The target is a DUF3806 domain-containing protein from Nocardia: MGEDRPYSEFELRRLAKQQVSPEFRAWLDREVDDLARLLHVVPRLAELDDPWTVDGLAAIEDAALVRFPNPGETVTDDEMAYLALCARGIGHTYLRAMGVGKWVWVQILDGNPIGAALEFPGIGVYVDPEESIRRVIFGREPATLARELHTLITWDTPVCP

The starting design is a 65-residue minibinder: MPDGVAENIFFKFGDEIVIALRADGVGDLSEEELQEIVDRSLPDYEIYKVKRKEDHVLAFLRKRR

Predicted structure:
Amino acid sequence: MGEDRPYSEFELRRLAKQQVSPEFRAWLDREVDDLARLLHVVPRLAELDDPWTVDGLAAIEDAALVRFPNPGETVTDDEMAYLALCARGIGHTYLRAMGVGKWVWVQILDGNPIGAALEFPGIGVYVDPEESIRRVIFGREPATLARELHTLITWDTPVCP
Amino acid sequence: MPDGVAENIFFKFGDEIVIALRADGVGDLSEEELQEIVDRSLPDYEIYKVKRKEDHVLAFLRKRR
């Protein structure tokens, strides 16, 4: 019954301003180095012929589950950095698999800091890969990232009754 | 991120979220039954829209007033 709400003109202007921030530019500029760092800290990922695939998502997932066997409510700076590297790899893989989309700099939930998320044309949602990797380590269910990507790929495919 | 939340979470502008729910028979559950699942992890959210897929349900959530 309800329909997705379109963004207001005010919301679009605020979003556009966020995309030109120096913080976002700096974050984008680190991508090549951070992806290389991810390959260093997840050796199984580096062993793949193409790391940025569904097999790569499984490698990231497995490494994170080993790194965080008992994740707590709070994390150290080193733990946050590890999860941020995972998030870059996840997002890079999703962008390649979808063939469309981009990183955006947004405050998704009121009270949360601005950060990097993925936006895909026509879907109307953001993916937060740091949230994705947190769901891996806290939920510990098999193939969480592959299922997330499948959900994105099939977002507009209706049930055929 | 609350513990025990549904498997995949997506975000919409305006503090809304969308979750993918995967369980045996989930496609046959009523909105009330789906809300009970949501209430386990996200009691502050209400379902306002559901899209039913072959192997999961997308529940569109907004904060209760």

The site has a hydrophobic centre, formed by target V125, V127, L152 and W155 and bordered by the charged helical residues E131, R135, R147 and E148. The binder lays its first strand across this surface, pairing the backbone of its F11 with that of target Y126. All structures and effects reported here are computed rather than measured.

## Variant 1: I9W and K53L

Binder I9, in the first strand, rests against target R135, and loop residue K53 hydrogen-bonds to the backbone of target T154, W155 and T157. With both substitutions in place, predicted affinity is higher, and this becomes the running best. W9 covers target E131 as well as R135, L53 only grazes T154 and W155, and binder K51 gains a bond to the W155 backbone. The broad indole may supply the gain, although neither change is isolated.

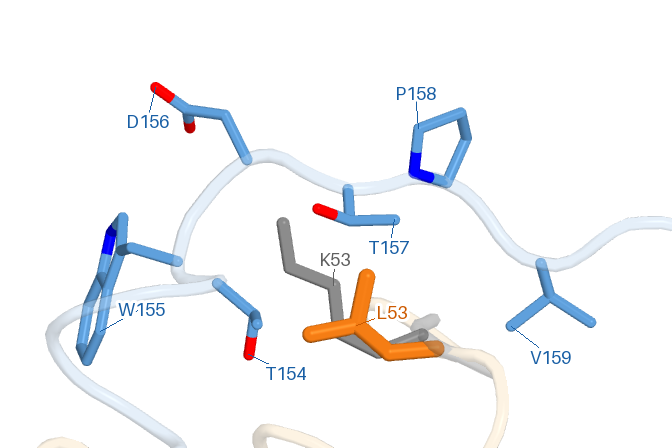
K53L beside target T154 to V159, with the old side chain gray, the new one orange and target residues blue. Here and below, any dashes link polar atoms that lie close in one sampled model; the description keeps to bonds found in a majority of the models.

## Variant 2: E7N, R22Y and S41E

Binder E7 lightly touches target R135 and T144, and helical S41 has no lasting contact. R22, in the second strand, hydrogen-bonds to target T151 but lies against the like-charged R147. The variant is predicted to bind better, and all three substitutions are carried forward. N7 hydrogen-bonds to target R135, and E41 forms a salt bridge with it. Y22 keeps the T151 bond and lies against R147 and H150. Relief of repulsion and new partners for R135 may both contribute.

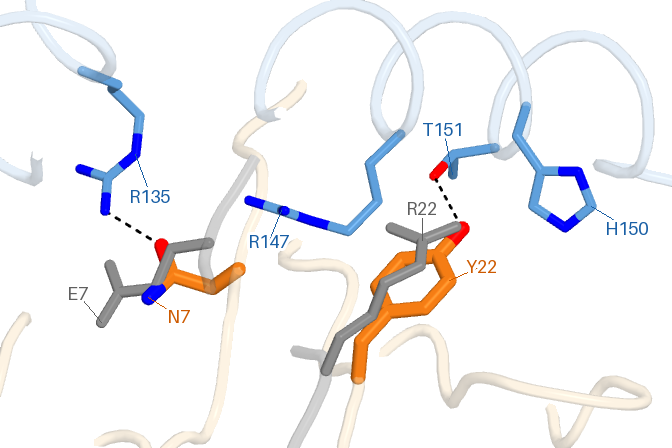
R22Y and E7N with target R135, R147, H150 and T151.

## Variant 3: A6I and W9I

Binder A6 contacts target R147, and W9 contacts R135. Predicted affinity goes down, so variant 2 remains the running best. Both isoleucines meet R135, with I6 adding a backbone hydrogen bond. Binder N7 switches its bond from R135 to the T144 backbone, while N8 and D15 lose theirs to target R147 and D110. These mixed changes give no clear explanation.

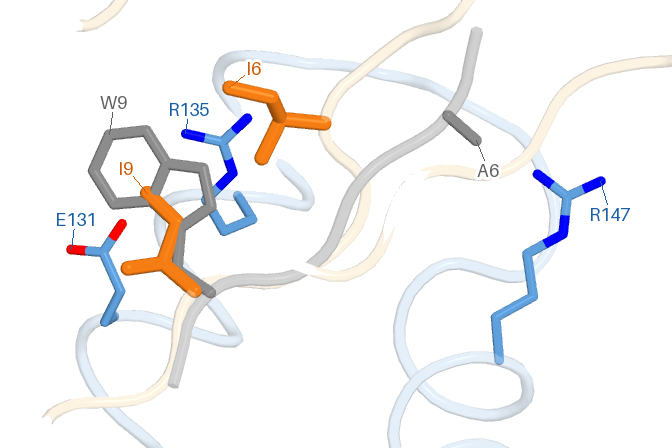
W9I and A6I with target E131, R135 and R147.

## Variant 4: N8A and F11Y

Binder N8 hydrogen-bonds to target R147 and the T144 backbone and touches E148. F11 sits among target I108, L109, D128 and E131. Against the running best, computed affinity is far lower. A8 retains only the E148 contact, and Y11 keeps its backbone pairing but loses D128 and E131. Removing side-chain hydrogen bonding at position 8, or adding a hydroxyl at position 11, could be responsible.

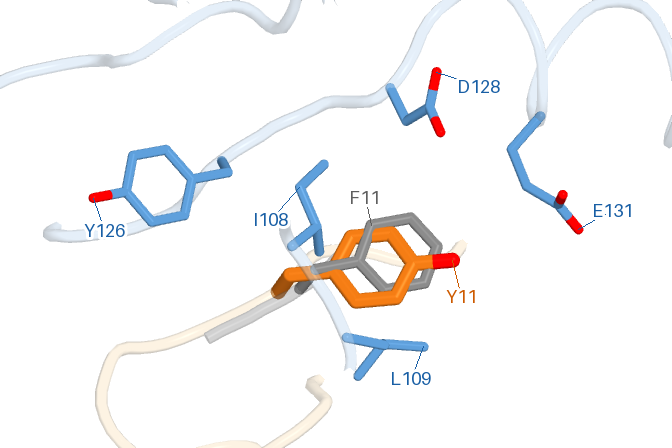
F11Y among target I108, L109, Y126, D128 and E131.

## Variant 5: A20S, Y48N and L58W

In the binder's sheet, A20 skims target T151, Y48 makes no stable contact, and L58 rests on target W155. Once these substitutions are made, expected affinity is much lower, and the binder cannot be placed reliably. The larger W58 might crowd W155, or the polar replacements might unsettle the sheet.

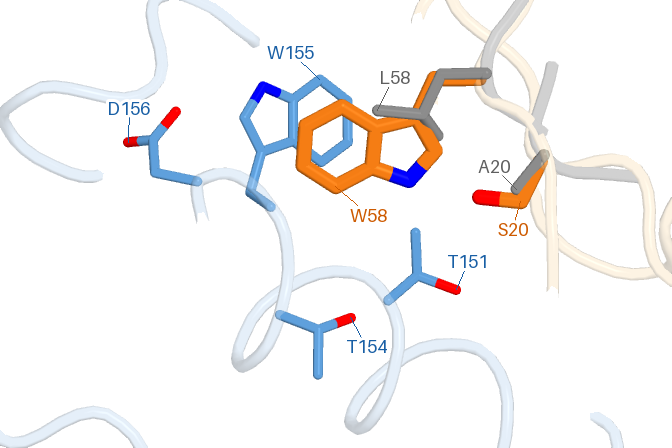
L58W and A20S overlaid on the earlier pose, near target T151, T154 and W155.

## Variant 6: N8K, D15N and Y22W

Binder N8 bonds to target T144 and R147, loop residue D15 to the D110 backbone, and Y22 to T151. The variant is modelled to bind far worse, with no dependable bound structure. Possible costs are a positive charge near target R147 and the loss of the tyrosine hydroxyl.

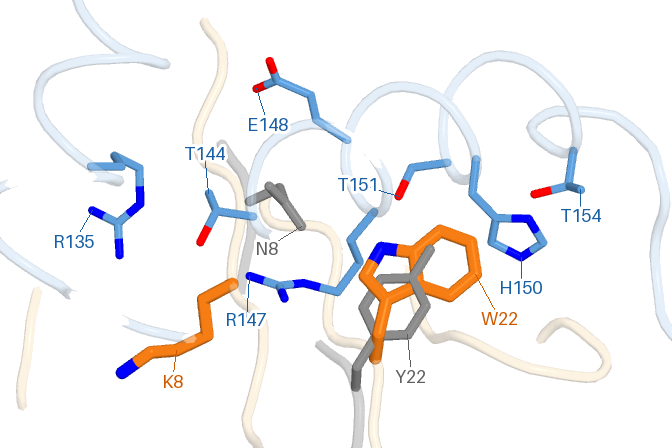
Y22W and N8K overlaid on the earlier pose, near target T144, R147, H150 and T151.

## Variant 7: F10I and R52I

Binder F10 nestles among target V125, V127, E148, T151, L152 and W155, whereas R52 only brushes P158 and V159. Predicted affinity falls sharply, and the binding geometry becomes uncertain. A smaller, branched isoleucine probably fills the hydrophobic centre poorly, although R52I may also contribute.

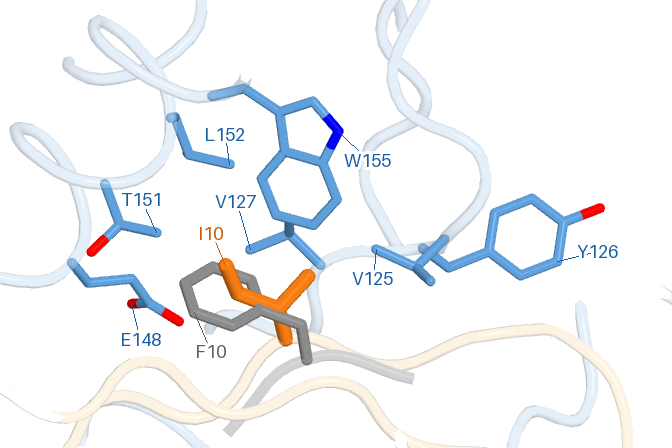
F10I among target V125, V127, E148, T151, L152 and W155.

## Variant 8: N8D, A20S and K51S

Binder N8 bonds to target T144 and R147 beside E148, and A20 scarcely reaches T151. K51 bonds to the target W155 backbone and forms a salt bridge with D156. Relative to the running best, expected affinity is far lower, and no trustworthy complex emerges. D8 may be repelled by E148, and serine cannot replace the salt bridge.

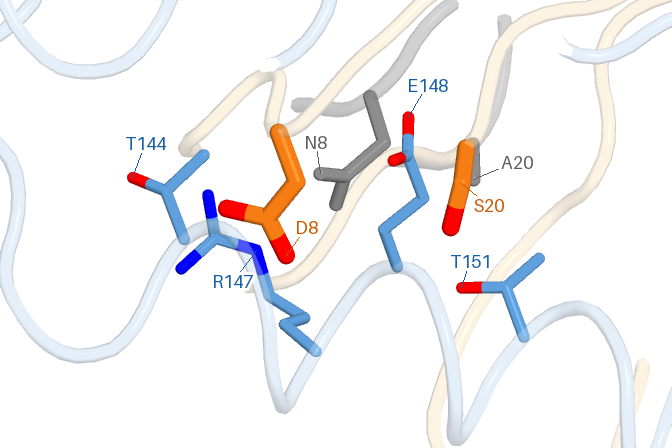
N8D and A20S overlaid on the earlier pose, near target T144, R147, E148 and T151.

## Variant 9: N7E, W9I and Y22R

Three positions return to their starting residues. Binder N7 and W9 engage target R135, and Y22 meets R147, H150 and T151. With the reversions in the sequence, predicted affinity is much lower. I9 still touches R135 and E7 forms a salt bridge with R147, but R22 again puts positive charge beside R147, and binder N8 loses its bond there. Renewed repulsion plausibly explains part of the loss.

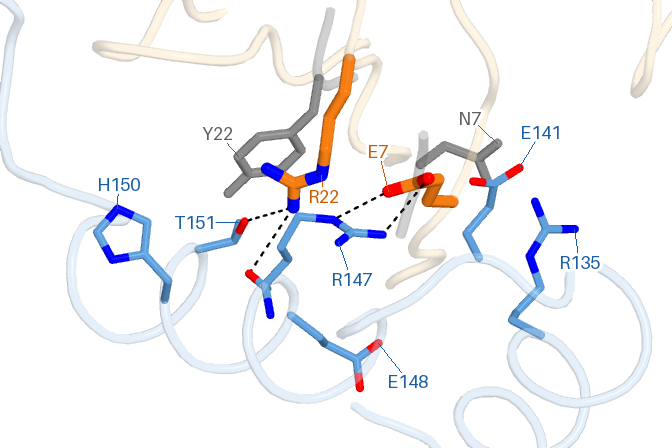
Y22R and N7E with target R135, R147, H150 and T151.

## Variant 10: A6L and D55A

Binder A6 touches target R147, and loop residue D55 hydrogen-bonds to target H150. The variant is predicted to bind worse. L6 reaches E141 as well as R147, but A55 makes no lasting contact, and binder L53 loses target P158. Weaker anchoring of the loop may outweigh the added packing.

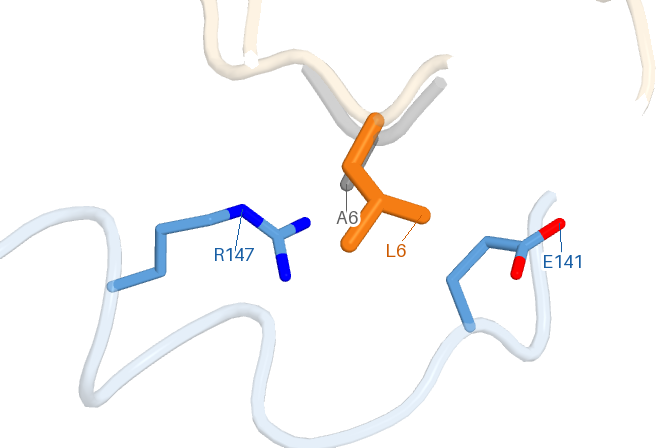
A6L with target E141 and R147.

## Variant 11: Y22H and L58F

Binder Y22 spans target R147, H150 and T151, and L58 lies against W155. Computed affinity drops steeply, leaving the binder's placement unresolved. Histidine may be too short to reproduce the tyrosine's contacts. As in variant 5, an aromatic residue at position 58 might also crowd W155.

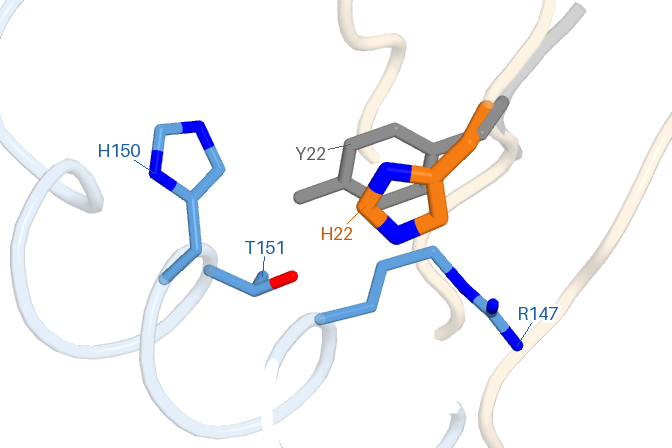
Y22H overlaid on the earlier pose, near target R147, H150 and T151.

## Variant 12: F11L and V18F

Binder F11 contacts target I108, L109, D128 and E131, and V18, in the second strand, contacts W155. Compared with the running best, modelled affinity is far lower, with no reliable structure to interpret. Leucine may underfill the space at position 11, while phenylalanine may overfill that at position 18.

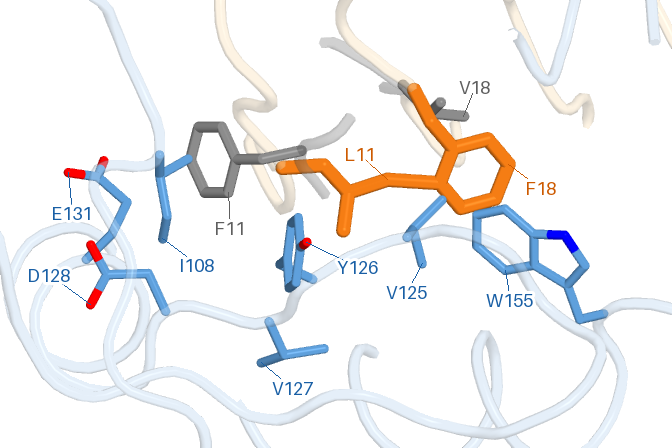
F11L and V18F with target I108, V125, D128, E131 and W155.

## Variant 13: N8L, F13K and L53K

Binder N8 bonds to target T144 and R147, F13 touches target Y7 and E11, and L53 rests on T157 and P158. After these substitutions, predicted affinity is much lower. K53 recovers its original hydrogen bonds and K13 bonds to the target I123 backbone, but L8 merely grazes R135, and binder F10 loses V125. Losing the polar anchor at position 8 is one plausible cause.

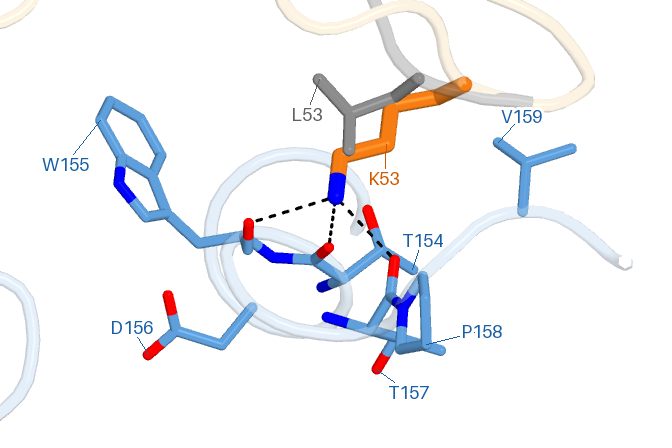
L53K beside target T154 to V159.

## Variant 14: A6Y and D15H

Binder A6 touches target R147, and D15 bonds to the backbone of target D110 despite their like charges. The variant is expected to bind about as well as the running best and is not carried forward. Y6 adds E141, while H15 keeps the backbone bond, removes the charge conflict and reaches L109. Binder L53 loses T157. These edge contacts may matter little, or their effects may cancel.

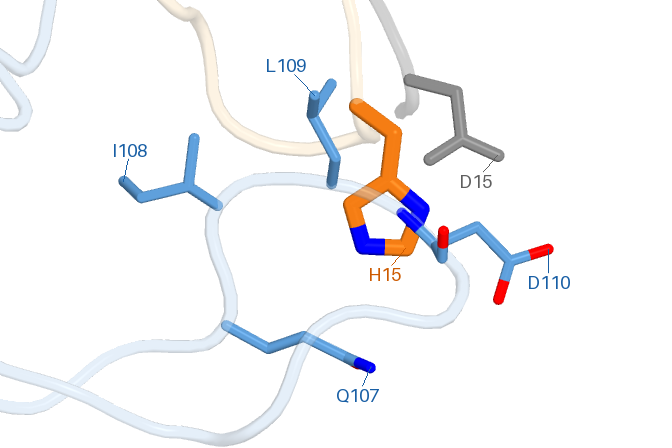
D15H beside target Q107, I108, L109 and D110.

## Variant 15: A6L, F11Y, E41L and L53I

Binder A6 touches target R147, and F11 sits among I108, L109, D128 and E131. E41 pairs with target R135, and L53 meets T157 and P158. Predicted affinity goes down sharply. L6 adds E141, but Y11 again loses D128 and E131, and I53 keeps only P158. Target R135 loses its salt bridge and its contacts with binder N7 and W9. The losses around R135 and position 11 are both likely contributors.

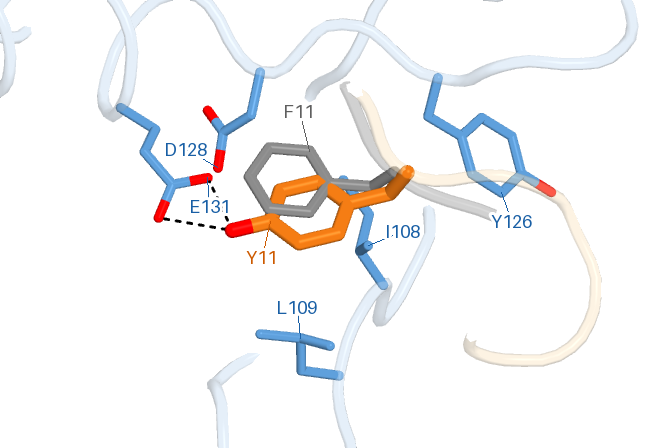
F11Y with target I108, L109, Y126, D128 and E131.

## Variant 16: A6I, N8S, W9I and L53Y

In the running best, still variant 2, binder A6 touches target R147, N8 bonds to T144 and R147, W9 lies on R135, and L53 meets T157 and P158. Against that design, predicted affinity is higher, and all four substitutions are kept. Y53 spreads across target T154, W155, T157 and P158 and bonds to the W155 backbone. S8 hydrogen-bonds to E148, and binder N7 takes over the T144 backbone bond. I6 bonds to R135 through its own backbone, and I9 touches E131 and R135. Because A6I and W9I together were unfavorable in variant 3, the gain probably depends on N8S, L53Y or both.

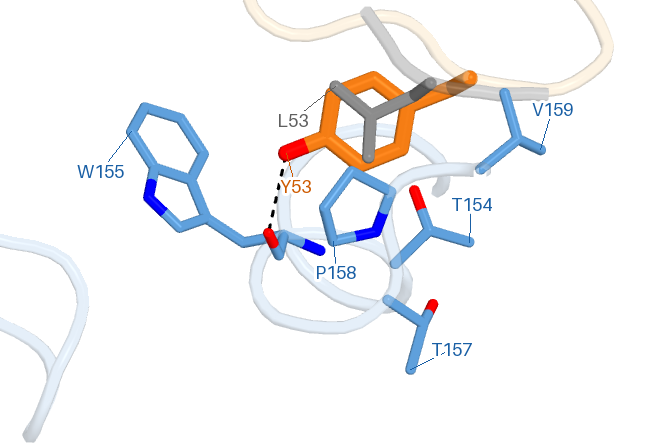
L53Y with target T154, W155, T157, P158 and V159.

## The final design

Variant 16 is the best overall and is predicted to bind far better than the start, with a confidently modelled interface. It carries A6I, E7N, N8S, R22Y, S41E and K53Y, with position 9 back to isoleucine.

Its sequence is: MPDGVINSIFFKFGDEIVIALYADGVGDLSEEELQEIVDRELPDYEIYKVKRYEDHVLAFLRKRR

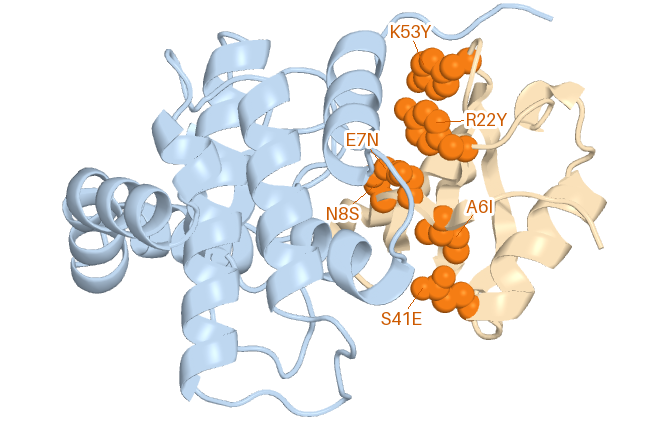
The final complex, with the target pale blue, the binder pale orange and side chains that differ from the start as orange spheres.

## What the target wants from a binder

Every variant combines substitutions, so preferences at single positions are inferred. The predictions favor a first strand that pairs with target Y126 and presents two phenylalanines, F10 in the hydrophobic centre and F11 between target I108, L109, D128 and E131. Beside target W155 they favor moderately sized aliphatic residues, as in binder V18 and L58.

Around this core, the favored binder has small, neutral hydrogen-bonding residues at positions 7 and 8, an acid at 41 for target R135, and an aspartate at 55 for H150. Tyrosines at 22 and 53 combine packing with hydrogen bonds, to target T151 and the W155 backbone respectively. Positions 6 and 9 accept more than one hydrophobic side chain, depending on the other substitutions.

The predictions disfavor designs with positive charge beside target R147, charged or nonpolar residues at binder position 8, aromatic bulk at 18 or 58, or the tested replacements of F10 and F11.